# Fitting a minibinder to a Streptomyces peptidoglycan binding-like domain

The surface this binder covers is a stretch of helix with exposed leucine, tryptophan and tyrosine side chains, bordered by arginine-bearing loops. It belongs to a peptidoglycan binding-like domain-containing protein from Streptomyces. Every structure and outcome described here is computed, not measured.

Target sequence: MDPDGAGTLREGAAGPEVTELQQRLLRIPDVYRDGSTSGRYDPTLTAAVARFQLWYGIRGDETGVYGNDTRAALESRTPAGAG

Starting binder: SLEELREALRELKRAFREALREGEDAEEDFFEMREKLSEIVPFVRGSRRVREATDEVMEAEEAGDNEALLEAYEDVIDVVEEALEELERRERRQ

Modelled complex:
């Protein structure tokens, strides 16, 4: 898998795409502990992404990196419109 | 399927035994162990013991501590095996 493909987010990234990732992870039970919507991809978010990947069986991306496989899985589990 | 989960568990155990033998250069074995664990955990993550054991694996990975990682994998293998056996027993009773 291409870890630096278009749309990949990793530790050090910042911006509205990171905020969206954070918002989605907060909807998954017990994955994003001490989570926030800061818009900064910090070590806490890296750990949350890694936990999501292991617990939900995402194997196509580097551990802790929000790549295409992880995004697809997270988006399918957090459809738009949840309030 | 249960059979695919059993196969993944066997491969996880095999990789673990290989990592114990190689000592110094077990990086490929750790990669394989993580991959096989990822095939099993989604089906047993309802167990608190499974979640706690996987947390220890992830903590050891972040620390870069190969001895702690081997210990965490030894623990998670036992916990996951028990969880899978319980799943199989429940299916037989139904």
């Amino acid at each position: 898998m291409d870890p630096d493909g278009a749309g990949t987010l990793r530790e050090g990234a910042a911006g509205p795409e990171v905020t969206e990732l954070q918002q989605r992870l907060l909807r998954i039970p017990d994955v994003y502990r001490d989570g926030s919507t800061s818009g900064r991809y910090d070590p806490t978010l890296t750990a949350a992404v890694a936990r999501f990947q292991l617990w939900y069986g995402i194997r196509g991306d580097e551990t802790g990196v929000y790549g295409n496989d992880t995004r697809a899985a997270l988006e399918s589990r957090t459809p738009a419109g949840a309030g | 399927s249960l059979e695919e989960l059993r196969e993944a568990l066997r491969e996880l155990k095999r990789a673990f035994r290989e990592a114990l033998r190689e000592g110094e250069d077990a990086e490929e074995d750790f990669f394989e162990m993580r991959e096989k664990l990822s095939e099993i955990v989604p089906f047993v993550r309802g167990s608190r013991r499974v979640r706690e054991a996987t947390d220890e694996v992830m903590e050891a990975e972040e620390a870069g501590d190969n001895e702690a990682l081997l210990e965490a994998y030894e623990d998670v293998i036992d916990v996951v095996e028990e969880a899978l056996e319980e799943l199989e027993r429940r299916e037989r009773r139904q």

The binder has 94 residues and faces the target with helices 2 and 3 and the loop between them. Edits always refer to the binder.

## The target's central helix

What does R34F, in helix 2, do to the starting design? The modelled interface deteriorates sharply. The arginine lies against target L54, whereas the phenylalanine candidate has no reliable placement on the target. A rigid ring may fit poorly where a flexible, polar-tipped chain sits.

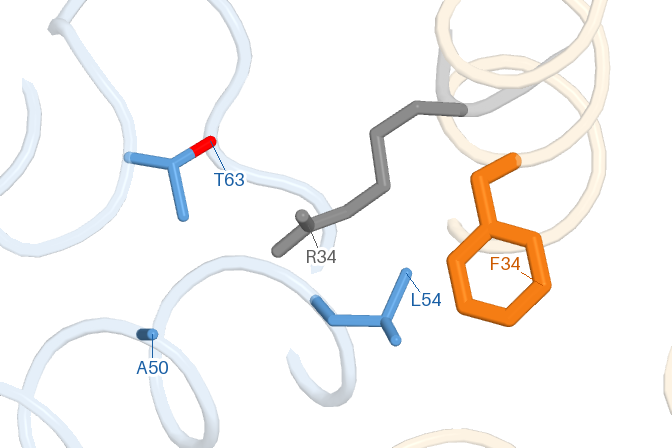
R34F laid onto the earlier design's pose near target A50, L54 and T63, with the old side chain gray, the new one orange and target residues blue. Each close-up shows one of several predicted models, with close polar atoms joined by dashes; the discussion ignores those that don't recur across predictions.

How does R51Y in helix 3 fare? It underperforms the starting design in silico. Tyrosine keeps the arginine's contact with target W55 and adds target D30, while binder M58 reaches target A50. However, binder R45 loses its hydrogen bond to the backbone of target W55, and binder D55 its salt bridge to target R33, which may outweigh those gains.

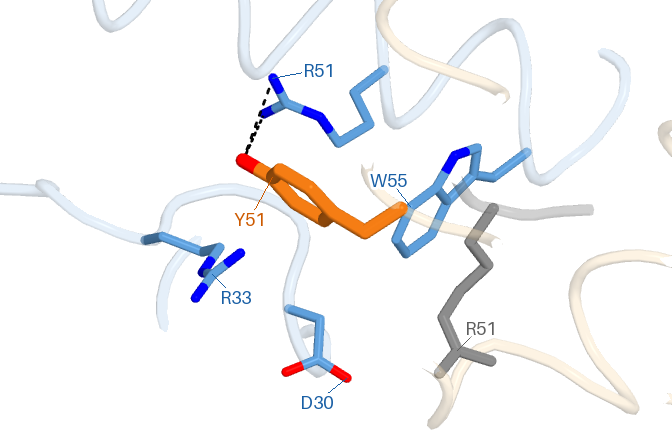
R51Y near target D30, R33, R51 and W55.

What about M58L, further along helix 3? The modelled interface improves, and this becomes the best design so far. Methionine rests on target R51 and L54; leucine keeps both and adds A50. Its compact, branched shape probably suits this nonpolar patch.

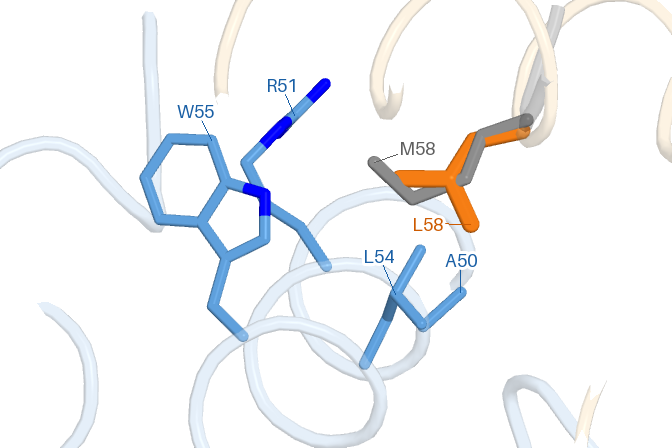
M58L near target A50, R51, L54 and W55.

## The rim of the site and the scaffold behind it

Does S38Y in helix 2 change the picture? It performs about the same in silico and is not kept. Serine touches only target R59, while tyrosine spreads across Q53, L54, G57, I58 and R59. Binder R34 leaves target L54, possibly offsetting the wider coverage.

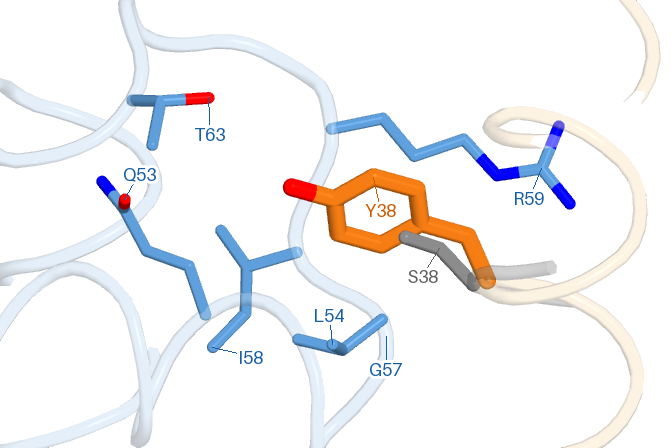
S38Y near target Q53, L54, G57, I58, R59 and T63.

What comes of L5V/S47F/E56V/Y73F? This candidate is expected to be a stronger binder, and all four edits are carried forward. They lie in helix 1, the loop, helix 3 and helix 4, respectively, and none steadily touches the target before or after. Binder E35 gains contact with target R59, suggesting an indirect effect that cannot be credited to any single edit.

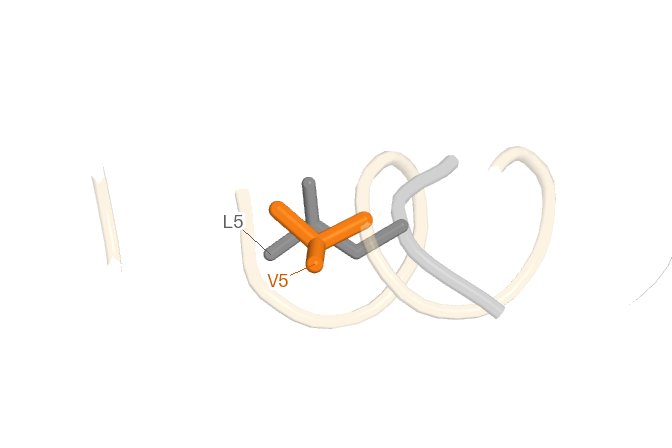
L5V, with no target residue close enough to be drawn.

What happens when L58M restores the methionine? The modelled interface deteriorates, so leucine stays. Contact with target R51 and L54 persists, but A50 drops out, and binder R34 loses a hydrogen bond to target T63. The preference for leucine holds in this altered scaffold too.

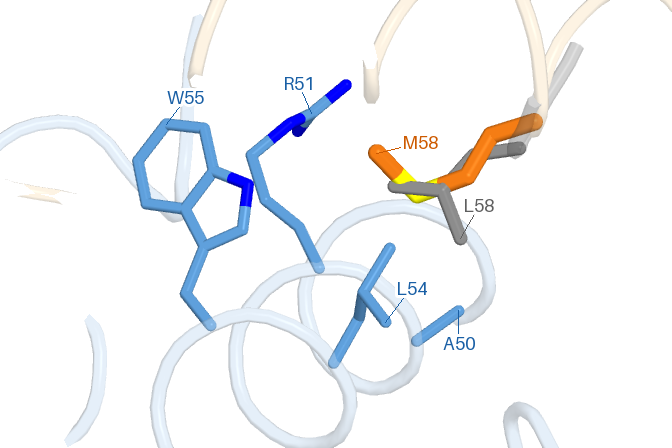
L58M near target A50, R51, L54 and W55.

How does S38Y do now, with the four scaffold edits in place? It outperforms the best design so far in silico and replaces it. Tyrosine extends serine's contact with target R59 to Q53, L54 and G57, though binder R34 stops packing against target L54 and binder E35 against target R59. The broad ring plausibly suits the exposed surface around a glycine. These contacts resemble the earlier attempt's and do not explain the different outcome.

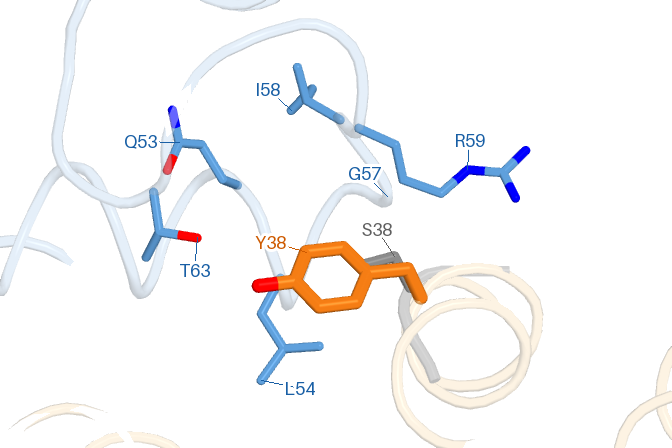
S38Y in the edited scaffold, near target Q53, L54, G57, I58, R59 and T63.

What is the effect of E35L in helix 2? The candidate is expected to be a weaker binder. Glutamate forms a salt bridge with target R59, while leucine finds no steady partner. Binder Y38 gains target I58, but binder R34 loses its hydrogen bond to target T63, and binder L37 and V41 leave target L54. The charge pair may help position the whole helix.

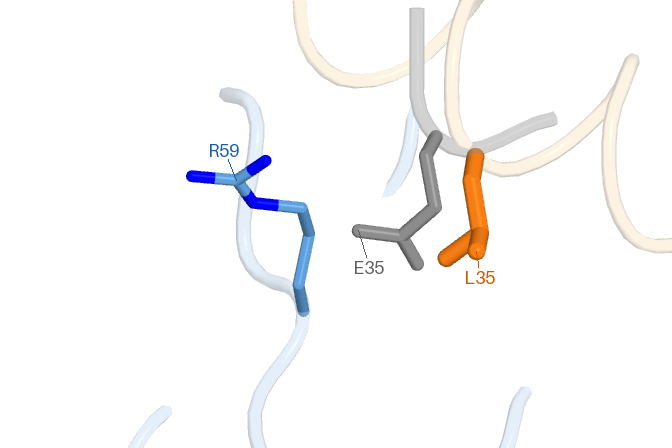
E35L near target R59.

## Around target L54 and W55, and the binder's outer positions

Where does T54I in helix 3 lead? The modelled interface deteriorates greatly. Threonine touches target L54 and hydrogen-bonds to target W55; isoleucine keeps only the L54 contact. Binder E35 gains a backbone hydrogen bond to target R59, and binder Y38 reaches target I58. Both threonine and isoleucine branch near the backbone, so the missing hydroxyl is the likely cause, though extra bulk may contribute.

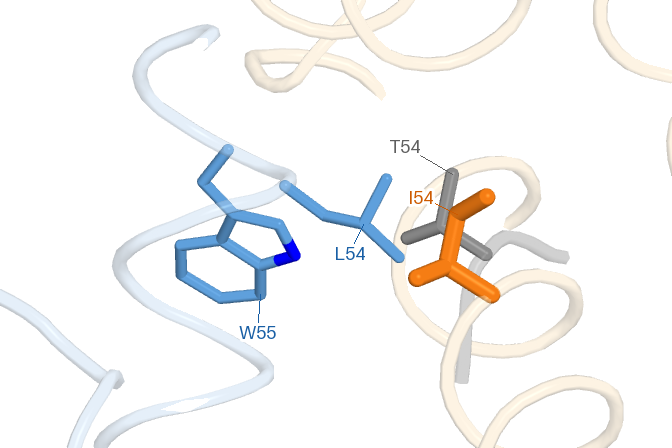
T54I near target L54 and W55.

How does V41E/P42E/R45Q/L58I compare? It underperforms badly in silico, with no dependable binding arrangement. In the best design so far, binder V41 covers target L54 and W55, binder P42 meets target Y56, binder R45 lies over both aromatic rings, and binder L58 covers target A50, R51 and L54. Putting acids against nonpolar surface is probably costly, but the edits cannot be separated.

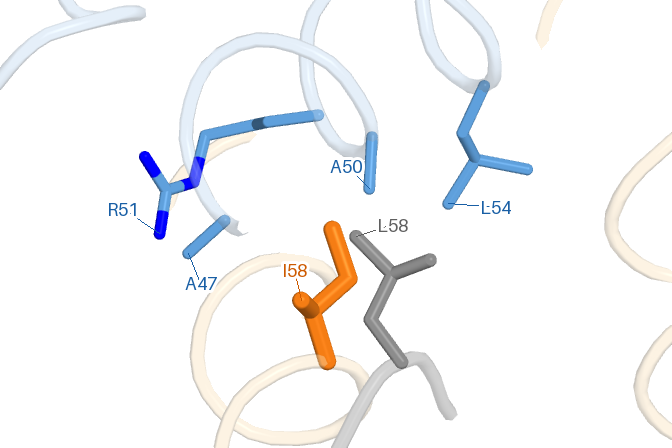
L58I near target A47, A50, R51 and L54.

Does E52D in helix 3 matter? The modelled interface is essentially unchanged, and the edit is dropped. Neither acid steadily touches the target, so shortening the chain seems to have little to disturb.

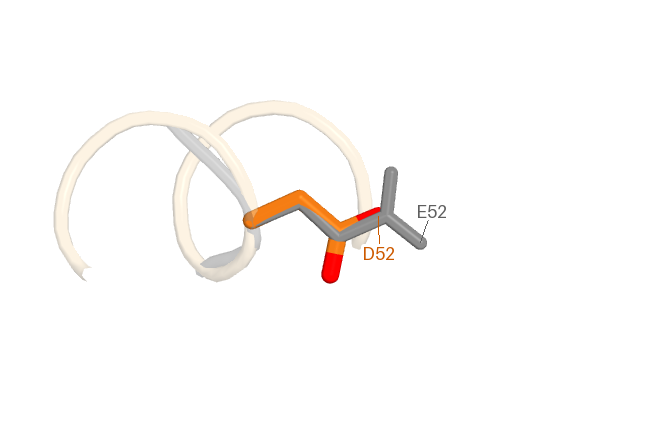
E52D, with no target residue near enough to show.

What follows from T54I/D55V/D78E/R92A? The candidate is expected to be a far weaker binder, and the prediction cannot place it reliably. It removes the hydroxyl that bonds to target W55 and the acid that pairs with target R33 and R51. The other two edits, in helix 4, replace residues without steady target contact. T54I is damaging alone, so the added cost of D55V is unknown.

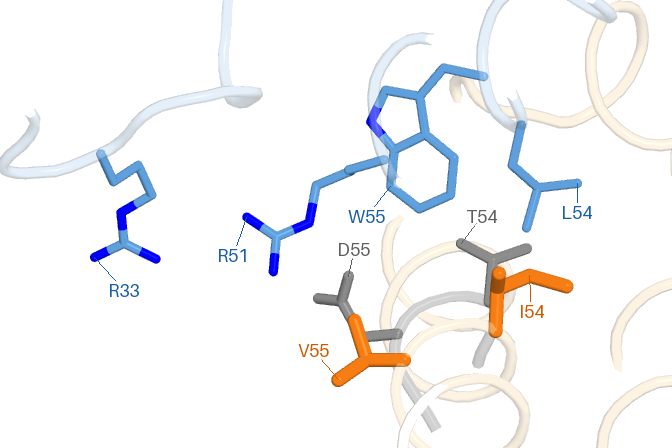
T54I/D55V near target R33, R51, L54 and W55.

And E22M, in helix 1? It performs much like the best design so far in silico and is not adopted. Neither glutamate nor methionine holds a contact with the target, which is consistent with the charge mattering little here.

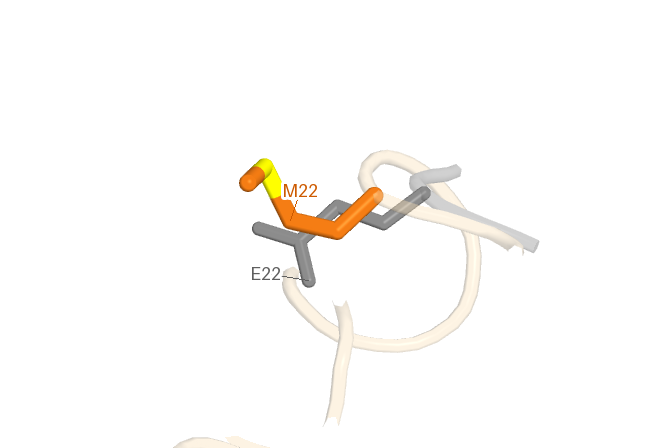
E22M, with no target residue within drawing range.

## The target's charged borders

What does Y38R in helix 2 bring? The modelled interface deteriorates. Arginine keeps target G57 and R59 and adds a hydrogen bond to the backbone of target I58, but gives up tyrosine's contacts with Q53 and L54. Binder V41 also leaves target L54. The narrower chain probably covers this surface less well, and it brings positive charge close to target R59.

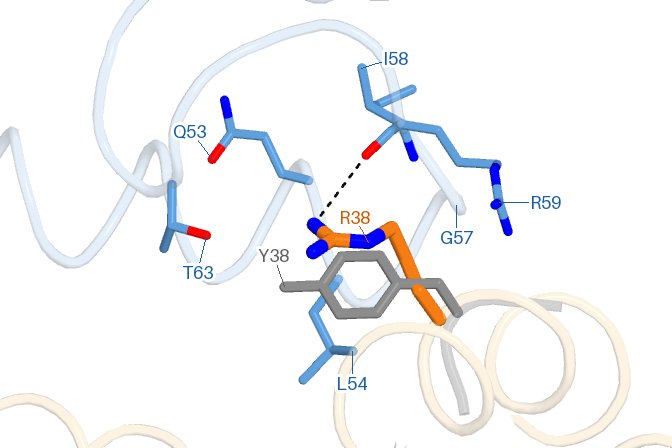
Y38R near target Q53, L54, G57, I58, R59 and T63.

How does D55Y in helix 3 turn out? It is expected to be a much weaker binder. Aspartate forms salt bridges with target R33 and R51. Tyrosine lies against both arginines and target W55, and hydrogen-bonds to R33 and the backbone of target D30. These neutral contacts apparently cannot replace a negative charge between the arginines.

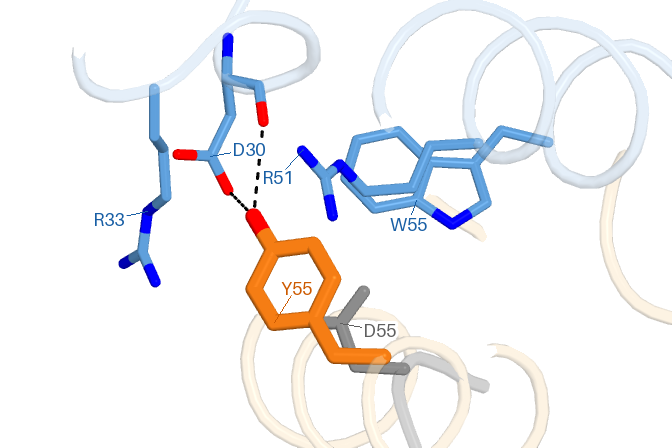
D55Y near target D30, R33, R51 and W55.

What results from E35D/Y38L/R45H/L58M? It underperforms by a wide margin in silico, although many contacts survive. Binder D35 keeps the salt bridge to target R59 and adds a backbone hydrogen bond, and binder M58 retains all of leucine's partners, including target A50. Binder L38 loses target Q53, while binder H45 stays on target W55 and Y56 without arginine's hydrogen bond to the W55 backbone. Those losses may contribute, and L58M is unfavorable alone, but the blame cannot be apportioned.

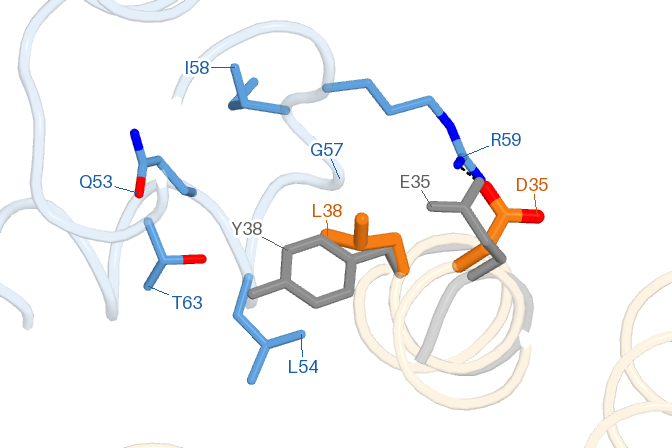
Y38L/E35D near target Q53, L54, G57, I58, R59 and T63.

How does Y38W/R45M/R51I/D55A perform? The modelled interface deteriorates severely, leaving no trustworthy placement. The candidate enlarges the ring that lies over target G57 and removes the side chains that bond to the backbone of target W55 and pair with target D30, R33 and R51. Losing so many polar partners is a plausible cause, though no edit is isolated.

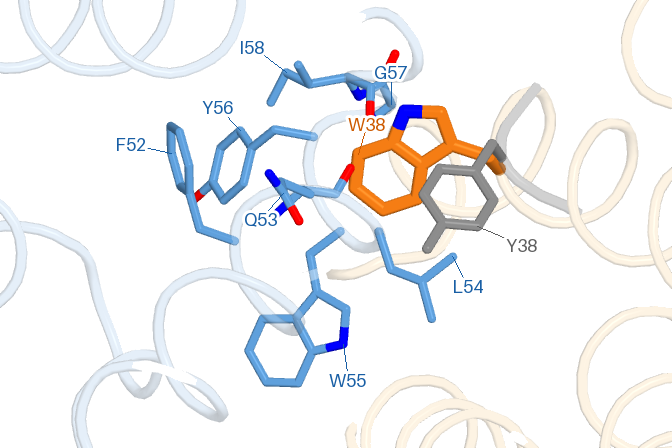
Y38W laid onto the earlier design's pose, near target Q53, L54, W55, Y56, G57 and I58.

What about R48N, at the start of helix 3? The candidate is expected to bind about as well, and the edit is left out. Neither arginine nor asparagine has a lasting contact with the target.

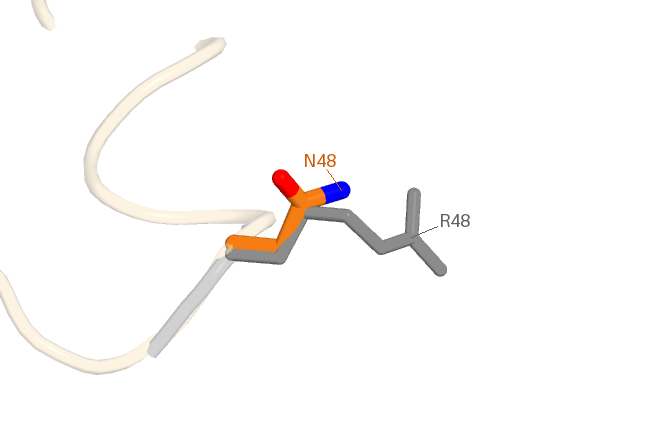
R48N, with no target residue close enough to appear.

What does R51K in helix 3 do? The modelled interface holds level, and arginine is retained. Both side chains form a salt bridge with target D30 and rest on target W55. Together with the tyrosine result, this suggests that a long, positive side chain matters more than arginine itself.

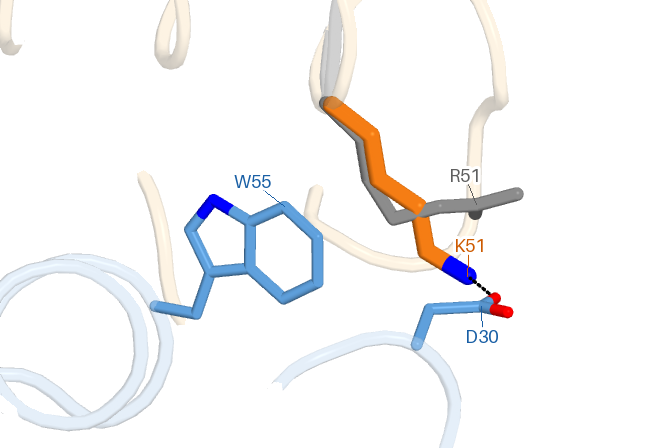
R51K near target D30 and W55.

## What this target wants from a binder

The best design overall carries L5V/S38Y/S47F/E56V/M58L/Y73F. It far outperforms the starting design in silico, and its interface is predicted with confidence.

Final binder: SLEEVREALRELKRAFREALREGEDAEEDFFEMREKLYEIVPFVRGFRRVREATDVVLEAEEAGDNEALLEAFEDVIDVVEEALEELERRERRQ

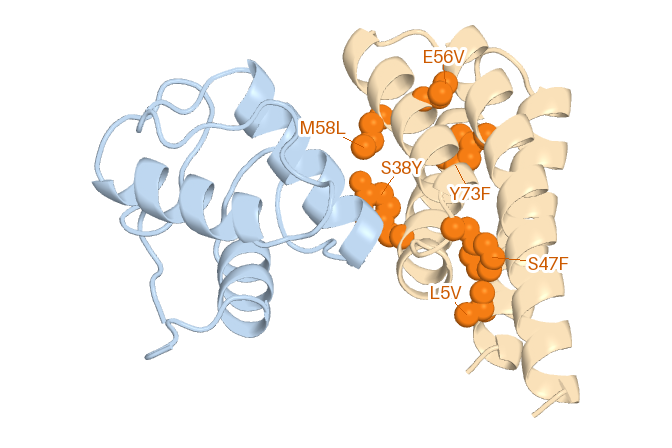
The whole final complex, with the target pale blue, the binder pale orange and side chains that differ from the start as orange spheres.

The predictions favor nonpolar cover over target L54, W55 and Y56, supplied by binder L37, V41, P42 and L58, with leucine preferred to methionine at 58. They also favor tyrosine at binder 38, across target Q53, L54, G57 and R59, though its advantage appears only with the scaffold edits.

Around this core, they favor matched polar partners: threonine at binder 54 for target W55, aspartate at binder 55 for target R33 and R51, an acid at binder 35 for target R59, and arginine or lysine at binder 51 for target D30. Binder R34 hydrogen-bonds to target T63, and binder E39 also pairs with target R59. Binder R45 bonds to the backbone of target W55 despite the like charge of target R77 nearby, but it is never edited alone, so its importance is less certain.

The predictions disfavor swapping the polar residues at binder 34, 35, 51, 54 and 55 for the nonpolar or aromatic ones tried, even when new contacts appear, and they disfavor arginine at 38. Binder positions 22, 48 and 52 tolerate their edits.